# Designing a minibinder for a gamma-glutamylcyclotransferase family protein

The binder covers a surface of helices and loops on a gamma-glutamylcyclotransferase family protein from Euechinoidea, where aromatic and aliphatic side chains lie among scattered charges.

Target sequence: MAHRVFVYGTLKQGQPNHHVITGCKEGKYTLLGQGRTVSKWPLVIASPFNIPFLLDIEGEGHNIVGEVYEVNDALFADLDVLEGYPGYYDRRPISIKLEKKTEGVECADVLDCWLYIINTYKPFMRDLEKYENYDSFGSHGKPYLSRCERDEGWAQQIDCLMKVHAK

Starting minibinder, 88 residues: NMILIYAERVFLLLDEYSSDVQEEVKETFYSLMKALETDDPEEKERLLAKAKRHMENAMNILKEEAADNPLVIENVRKYLEKALSLVQ

This is the structural model for those sequences.
Amino acid sequence: MAHRVFVYGTLKQGQPNHHVITGCKEGKYTLLGQGRTVSKWPLVIASPFNIPFLLDIEGEGHNIVGEVYEVNDALFADLDVLEGYPGYYDRRPISIKLEKKTEGVECADVLDCWLYIINTYKPFMRDLEKYENYDSFGSHGKPYLSRCERDEGWAQQIDCLMKVHAK
Amino acid sequence: NMILIYAERVFLLLDEYSSDVQEEVKETFYSLMKALETDDPEEKERLLAKAKRHMENAMNILKEEAADNPLVIENVRKYLEKALSLVQ
């Protein structure tokens, strides 16, 4: 019934795709809190869309900051589709240490959570700058969808998505 | 809008594939977005049929170009089907 998912990228509160969690039609969720991966992982920003990727190289990078959600089957299935699982992202159960529990939530301090990771990353991605905490609006200069402005109409957004990939 | 997120995901997967398949996907999403905007049931049905034709064309091209990568084909299909379901 319930699945614990650790989100570290655009799905976090205040990040550009959080509405995927809050707007899932038959989805139900509870935010358990903010925490960190117990193991180190390389979190990089790549692609023309400035997407945060977590590379499947345990032990490199940082203990990654993120949020733990309990989600129902419907939302979990929507997250799998969104992340292209299987075949694009893989998912792995990992340990998360909660550092700040949501008020009123009772749970263990260390939880097993699903983590979406990419194991088919291109070699150059391993050499990119590593982040502890993803923030699309941070000082790194790589805002999510930087070439596809949100204020433009959908036709311009679609054209931008295609042109970015056509190189 | 979730449809545009699916568009982003599809174009991300199509990065290494031809402009032919990318153009068909563009036309798919154009037709879906126009169908979402209209209040005319006959126009909406015409636009949905157009989207489905472009989707079929895109999938046929992708089956040839990504023959050695069936998970890419399946993930693109899932994204397009999810986008279509949001309009219907």

All structures and binding effects here are computed predictions, not measurements. Each mutant is made from, and compared with, the best design so far, called the template. Mutations are always in the binder.

## p.Tyr79Leu

Problem: Tyr79, on helix 4, rests against target Val81 and Leu82 and hydrogen-bonds to their backbone and that of Gly84. Rate p.Tyr79Leu as positive, negative, or null for affinity.

Solution: Positive, the prediction says, and this mutant becomes the template. Leu79 keeps only the Val81 contact, and binder Phe11 loses a backbone hydrogen bond to target His165. These losses do not explain the gain.

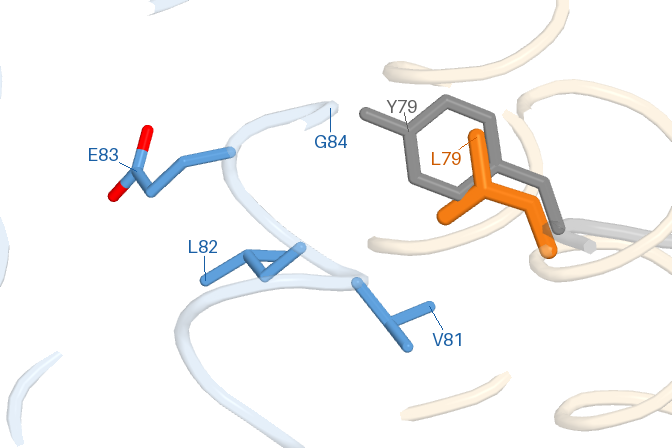
Close-up of p.Tyr79Leu, with the old side chain gray, the new one orange, and target Val81, Leu82 and Gly84 blue. The close-ups each come from a single predicted structure, whose polar contacts are dashed; some don't hold up in repeat predictions, and the text doesn't count them.

## p.Leu13Glu

Problem: Leu13, on helix 1, touches target Tyr88. Assuming p.Leu13Glu were built, would it beat the template at binding?

Solution: Probably not; it is predicted to fall short. Glu13 still touches Tyr88, but a carboxylate presumably suits that aromatic neighbor less than leucine does.

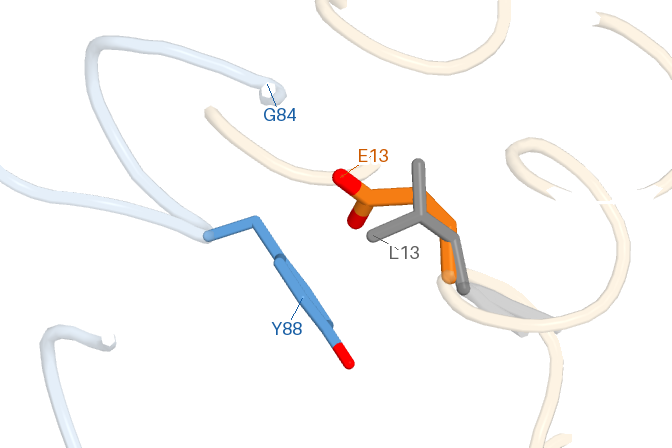
Mutation p.Leu13Glu with target Gly84 and Tyr88.

## p.Glu8Lys + p.Glu16Lys + p.Asn75Ser

Problem: Glu8 (helix 1) contacts target Phe49 and Leu161 and hydrogen-bonds to Tyr144. Loop residue Glu16 forms a salt bridge with target Lys122, and Asn75 (helix 4) hydrogen-bonds to the target backbone at Gly84 and Pro86. True or false: this mutant no longer binds as well as the template.

Solution: True, its predicted binding is far weaker. Lys8 keeps the Tyr144 bond, Lys16 loses the salt bridge, and Ser75 bonds to target Gly84 and Gly87. The charge reversals may be costly, though neither is tested alone.

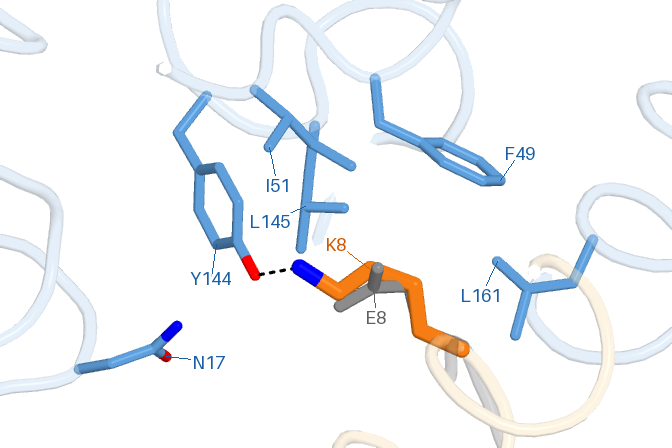
Mutation p.Glu8Lys with target Phe49, Tyr144 and Leu161.

## p.Gln22Arg + p.Tyr30Asn + p.Lys34Tyr

Problem: On helix 2, Gln22 touches target Met162, and Lys34 target Trp154. Tyr30 covers target Trp154, Ala155 and Ile158 and hydrogen-bonds to Asp159. If these mutations went in, would the complex be more or less stable?

Solution: More stable, as modelled, so this becomes the template. Arg22 hydrogen-bonds to the Met162 backbone, while Asn30 and Tyr34 touch Trp154. Binder Lys26 gains a salt bridge to target Asp159, and binder Asp15 a hydrogen bond to the backbone of target Ala166. These polar links may help, but no single mutation can be credited.

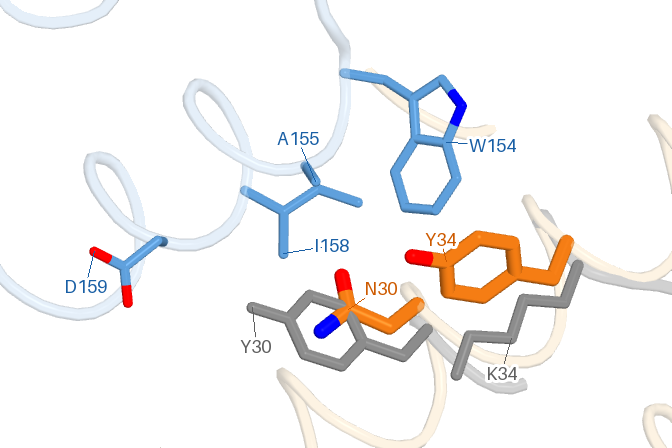
Mutations p.Tyr30Asn + p.Lys34Tyr with target Trp154, Ile158 and Asp159.

## p.Leu12Ala

Problem: Leu12, on helix 1, nestles among target Phe49, Ile51 and Tyr88. Suppose p.Leu12Ala were introduced. What would happen to binding?

Solution: It is predicted to weaken greatly. Ala12 only grazes target Tyr88 and His165, and its methyl group is probably too short to cover the hydrophobic patch.

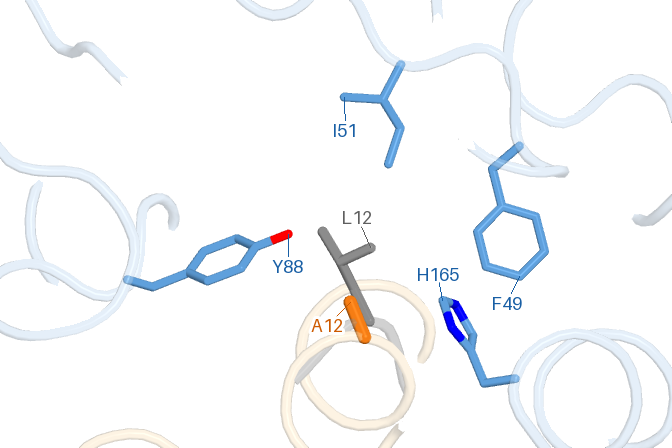
Mutation p.Leu12Ala with target Phe49, Ile51 and Tyr88.

## p.Met33Trp

Problem: Met33, on helix 2, lies against target Trp154. Rate p.Met33Trp as positive, negative, or null for affinity.

Solution: Null, by prediction, so Met33 stays. Trp33 meets Trp154, as binder Ile3 and Phe29 now do, but binder Leu4 and Asn30 lose it. Gains and losses may cancel.

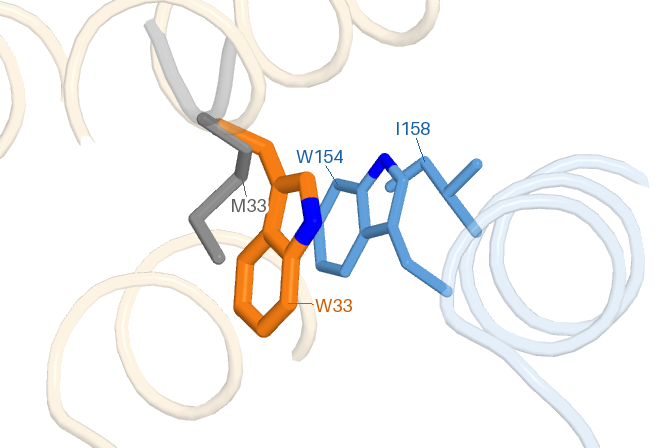
Mutation p.Met33Trp with target Trp154 and Ile158.

## p.Leu4Phe + p.Phe11Tyr + p.Asn75Ser

Problem: On helix 1, Leu4 touches target Trp154 and Ile158, and Phe11 target Leu161 and Met162. Asn75 bonds to target Gly84 and Pro86. Assuming this mutant were built, would it beat the template?

Solution: Probably not; its computed binding falls short. Phe4 adds target Gln157 and Leu161, Tyr11 keeps the same partners, and Ser75 trades Pro86 for target Gly87. The contacts reveal no clear cause.

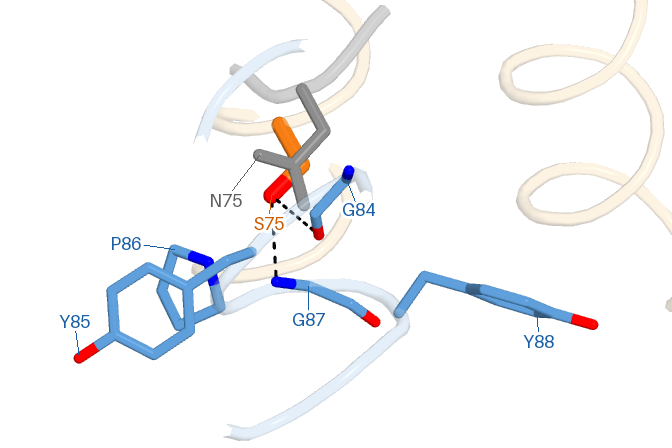
Mutation p.Asn75Ser with target Gly84, Pro86 and Gly87.

## p.Lys26Arg

Problem: Lys26, on helix 2, lies along target Ile158 and Met162 and forms a salt bridge with Asp159. True or false: with p.Lys26Arg, binding no longer matches the template's.

Solution: False; it is predicted to bind about as well, and Lys26 stays. Arg26 makes the same contacts, suggesting that either long, positive side chain serves.

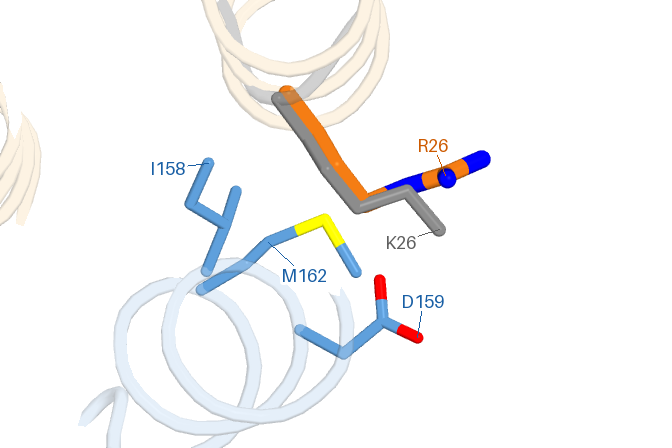
Mutation p.Lys26Arg with target Ile158, Asp159 and Met162.

## p.Leu4Phe + p.Arg9Lys + p.Arg22Lys

Problem: Leu4 touches target Trp154 and Ile158, Arg9 (helix 1) touches target Leu82, and Arg22 bonds to target Met162. If these mutations went in, would the complex be more or less stable?

Solution: Less stable, as modelled. Phe4 leaves Trp154 and adds target Leu145, Gln157 and Leu161. Lys9 keeps Leu82, Lys22 loses the hydrogen bond, and binder Leu12 loses target Tyr88. Any of these losses could contribute.

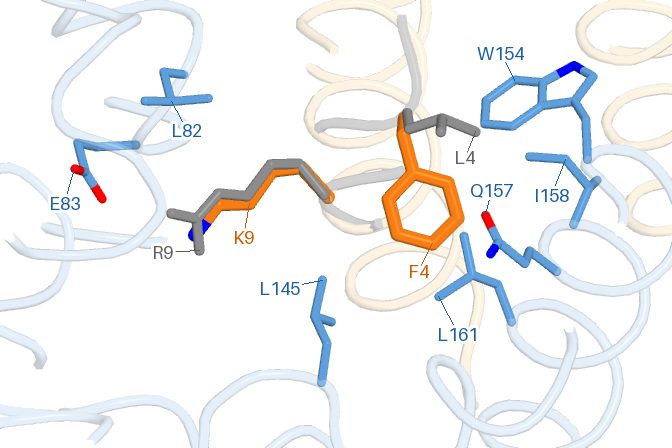
Mutations p.Leu4Phe + p.Arg9Lys with target Leu82, Trp154 and Ile158.

## p.Ile5Asp

Problem: Ile5, on helix 1, sits against target Asn17 and His19. Suppose p.Ile5Asp were introduced. What would happen to binding?

Solution: It is expected to weaken sharply. Asp5 hydrogen-bonds to His19, but that probably cannot repay the lost packing and the cost of drawing a charge away from water.

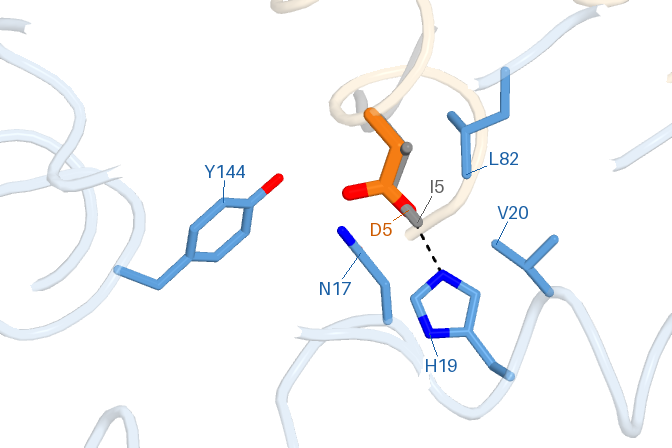
Mutation p.Ile5Asp with target Asn17 and His19.

## p.Ile5His + p.Phe11Tyr + p.Met33Ile

Problem: Ile5 contacts target Asn17 and His19, Phe11 target Leu161 and Met162, and Met33 target Trp154. Rate this mutant as positive, negative, or null for affinity.

Solution: Strongly negative, by prediction. The binder cannot be placed reliably on the target, so contacts offer no explanation.

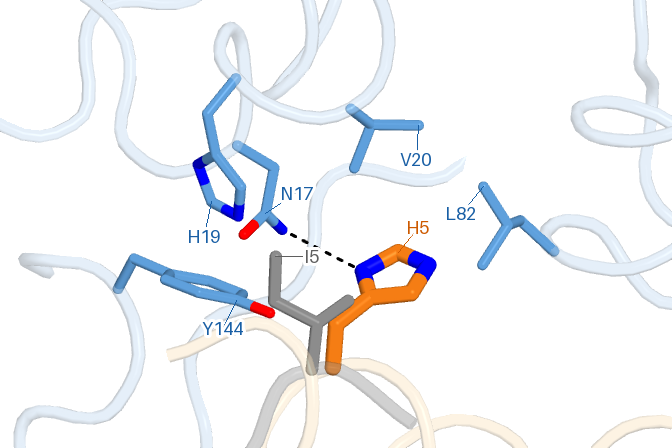
Mutation p.Ile5His with target Asn17, His19 and Val20.

## p.Glu8Asp + p.Asn30Lys + p.Asn75Ser

Problem: Glu8 bonds to target Tyr144, Asn30 touches target Trp154, and Asn75 bonds to target Gly84 and Pro86. Assuming this mutant were built, would it beat the template?

Solution: Probably not; it is predicted to fall far short. Asp8 bonds to target His165 instead, Lys30 leaves Trp154 and pairs with target Asp159, and Ser75 again trades Pro86 for target Gly87. Aspartate may be too short to reach Tyr144, though its share of the loss is unknown.

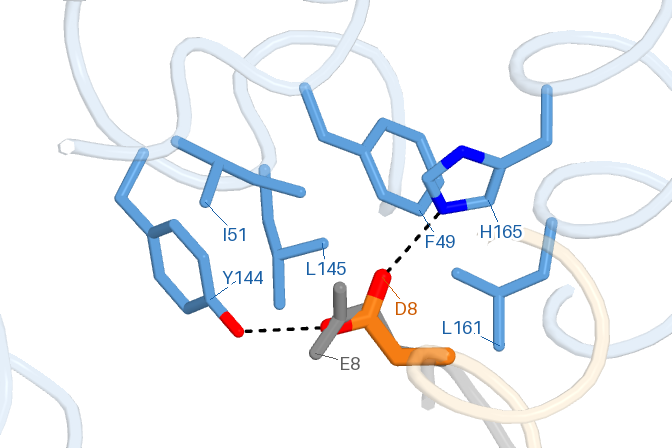
Mutation p.Glu8Asp with target Phe49, Tyr144 and His165.

## p.Tyr6Phe + p.Glu8Leu + p.Arg9Leu

Problem: On helix 1, Tyr6 brushes target Leu82, Arg9 rests on it, and Glu8 bonds to target Tyr144. True or false: this mutant no longer binds as well as the template.

Solution: True, its modelled binding is much poorer. Phe6 makes no lasting contact, Leu9 keeps Leu82, and Leu8 touches Tyr144 without bonding. Binder Leu12 also loses target Tyr88. Extra hydrophobic surface apparently fails to compensate.

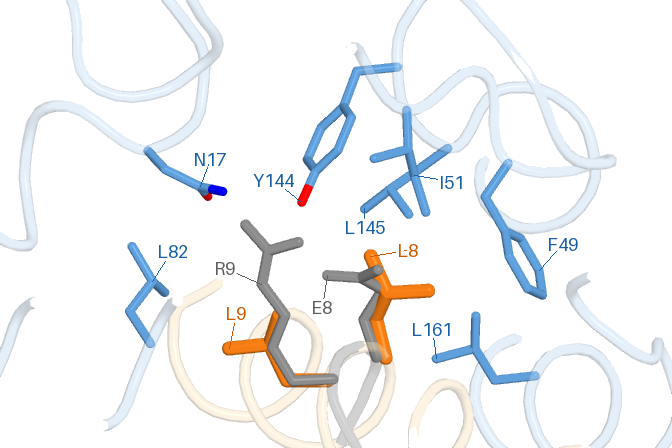
Mutations p.Glu8Leu + p.Arg9Leu with target Phe49, Leu82 and Tyr144.

## p.Asp15Tyr + p.Arg22Val + p.Phe29Trp

Problem: Loop residue Asp15 hydrogen-bonds to target His165 and Ala166, and Arg22 to target Met162. Phe29 (helix 2) touches target Ile158. If these mutations went in, would the complex be more or less stable?

Solution: Less stable, as computed. Tyr15 bonds to target His165 and Lys167, Val22 touches Met162 and His165, and Trp29 keeps Ile158. Losing the Ala166 and Met162 bonds, along with binder Lys26's salt bridge, may outweigh the new contacts.

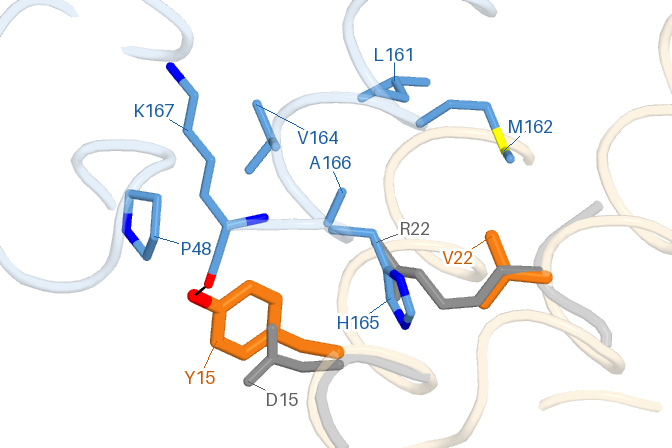
Mutations p.Asp15Tyr + p.Arg22Val with target Met162, His165 and Lys167.

## p.Ile5Met + p.Phe29Asp + p.Leu71Tyr

Problem: Ile5 meets target Asn17 and His19, Phe29 target Ile158, and Leu71 (helix 4) target Pro86 and Gly87. Suppose these mutations were introduced. What would happen to binding?

Solution: It is predicted to drop steeply, and the binder shifts position. Met5 touches target Asn17, Val20 and Leu82, Tyr71 keeps the same partners, and Asp29 pairs with target Arg147. Binder positions 4 and 29 both leave Ile158, which plausibly contributes.

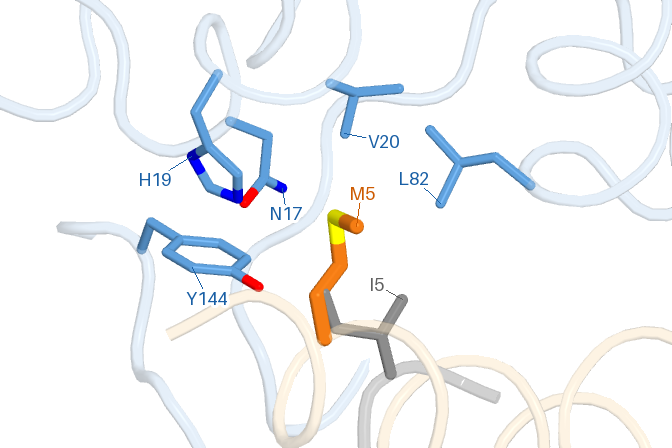
Mutation p.Ile5Met with target Asn17, Val20 and Leu82.

## p.Leu12Phe + p.Leu13Val + p.Leu79Phe

Problem: Leu12 contacts target Phe49, Ile51 and Tyr88, Leu13 target Tyr88, and Leu79 target Val81. Rate this mutant as positive, negative, or null for affinity.

Solution: Strongly negative in the prediction, with the binder sitting differently. Phe12 leaves Phe49 and Ile51 for target residues including Phe53 and Ile118, Val13 keeps Tyr88, and Phe79 moves to target Gly84 and Tyr88. The larger rings may not fit the original arrangement.

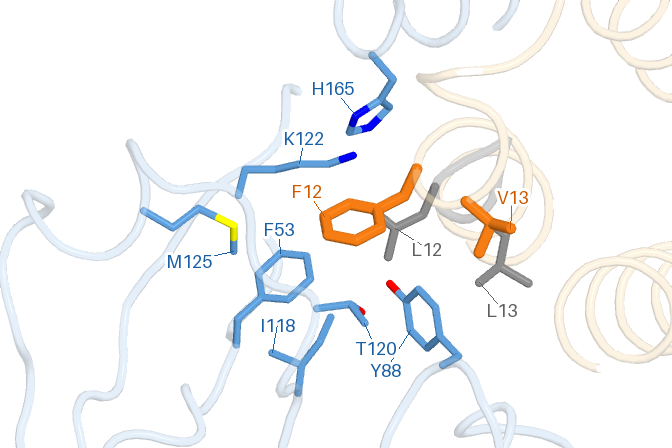
Mutations p.Leu12Phe + p.Leu13Val with target Phe53, Tyr88 and Ile118.

## What this target wants

The best design carries p.Gln22Arg + p.Tyr30Asn + p.Lys34Tyr + p.Tyr79Leu and is predicted to bind far better than the starting minibinder.

Final sequence: NMILIYAERVFLLLDEYSSDVREEVKETFNSLMYALETDDPEEKERLLAKAKRHMENAMNILKEEAADNPLVIENVRKLLEKALSLVQ

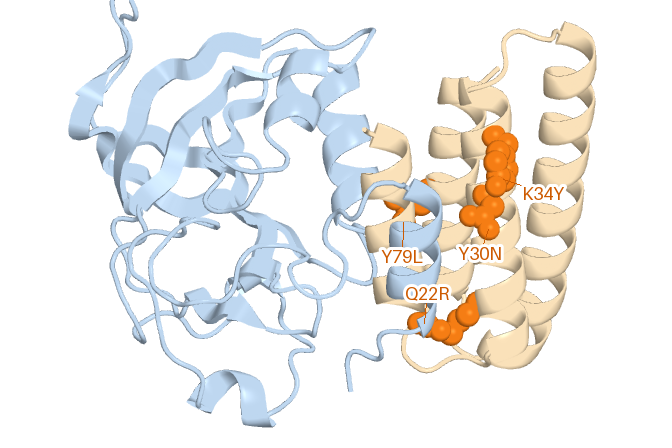
The final complex, with the target pale blue, the binder pale orange, and side chains that differ from the start as orange spheres.

The predictions favor aliphatic side chains on binder helix 1: Ile5 against target Asn17 and His19, Leu12 among target Phe49, Ile51 and Tyr88, and Leu13 on Tyr88. They disfavor acids at binder positions 5 and 13, and shrinking position 12. On helix 4, they prefer leucine to tyrosine at position 79, beside target Val81.

On helix 2, they favor Arg22, Asn30 and Tyr34 as a set, facing target Met162 and Trp154. Binder position 26 accepts lysine or arginine opposite target Asp159, and position 33 methionine or tryptophan.

More tentatively, since these residues change only in combinations, the predictions favor keeping the binder's hydrophobic Leu4, Phe11 and Phe29 and its polar links through Glu8, Asp15, Glu16 and Asn75. They give no support to trading established hydrophobic packing on helix 1 for a new hydrogen bond.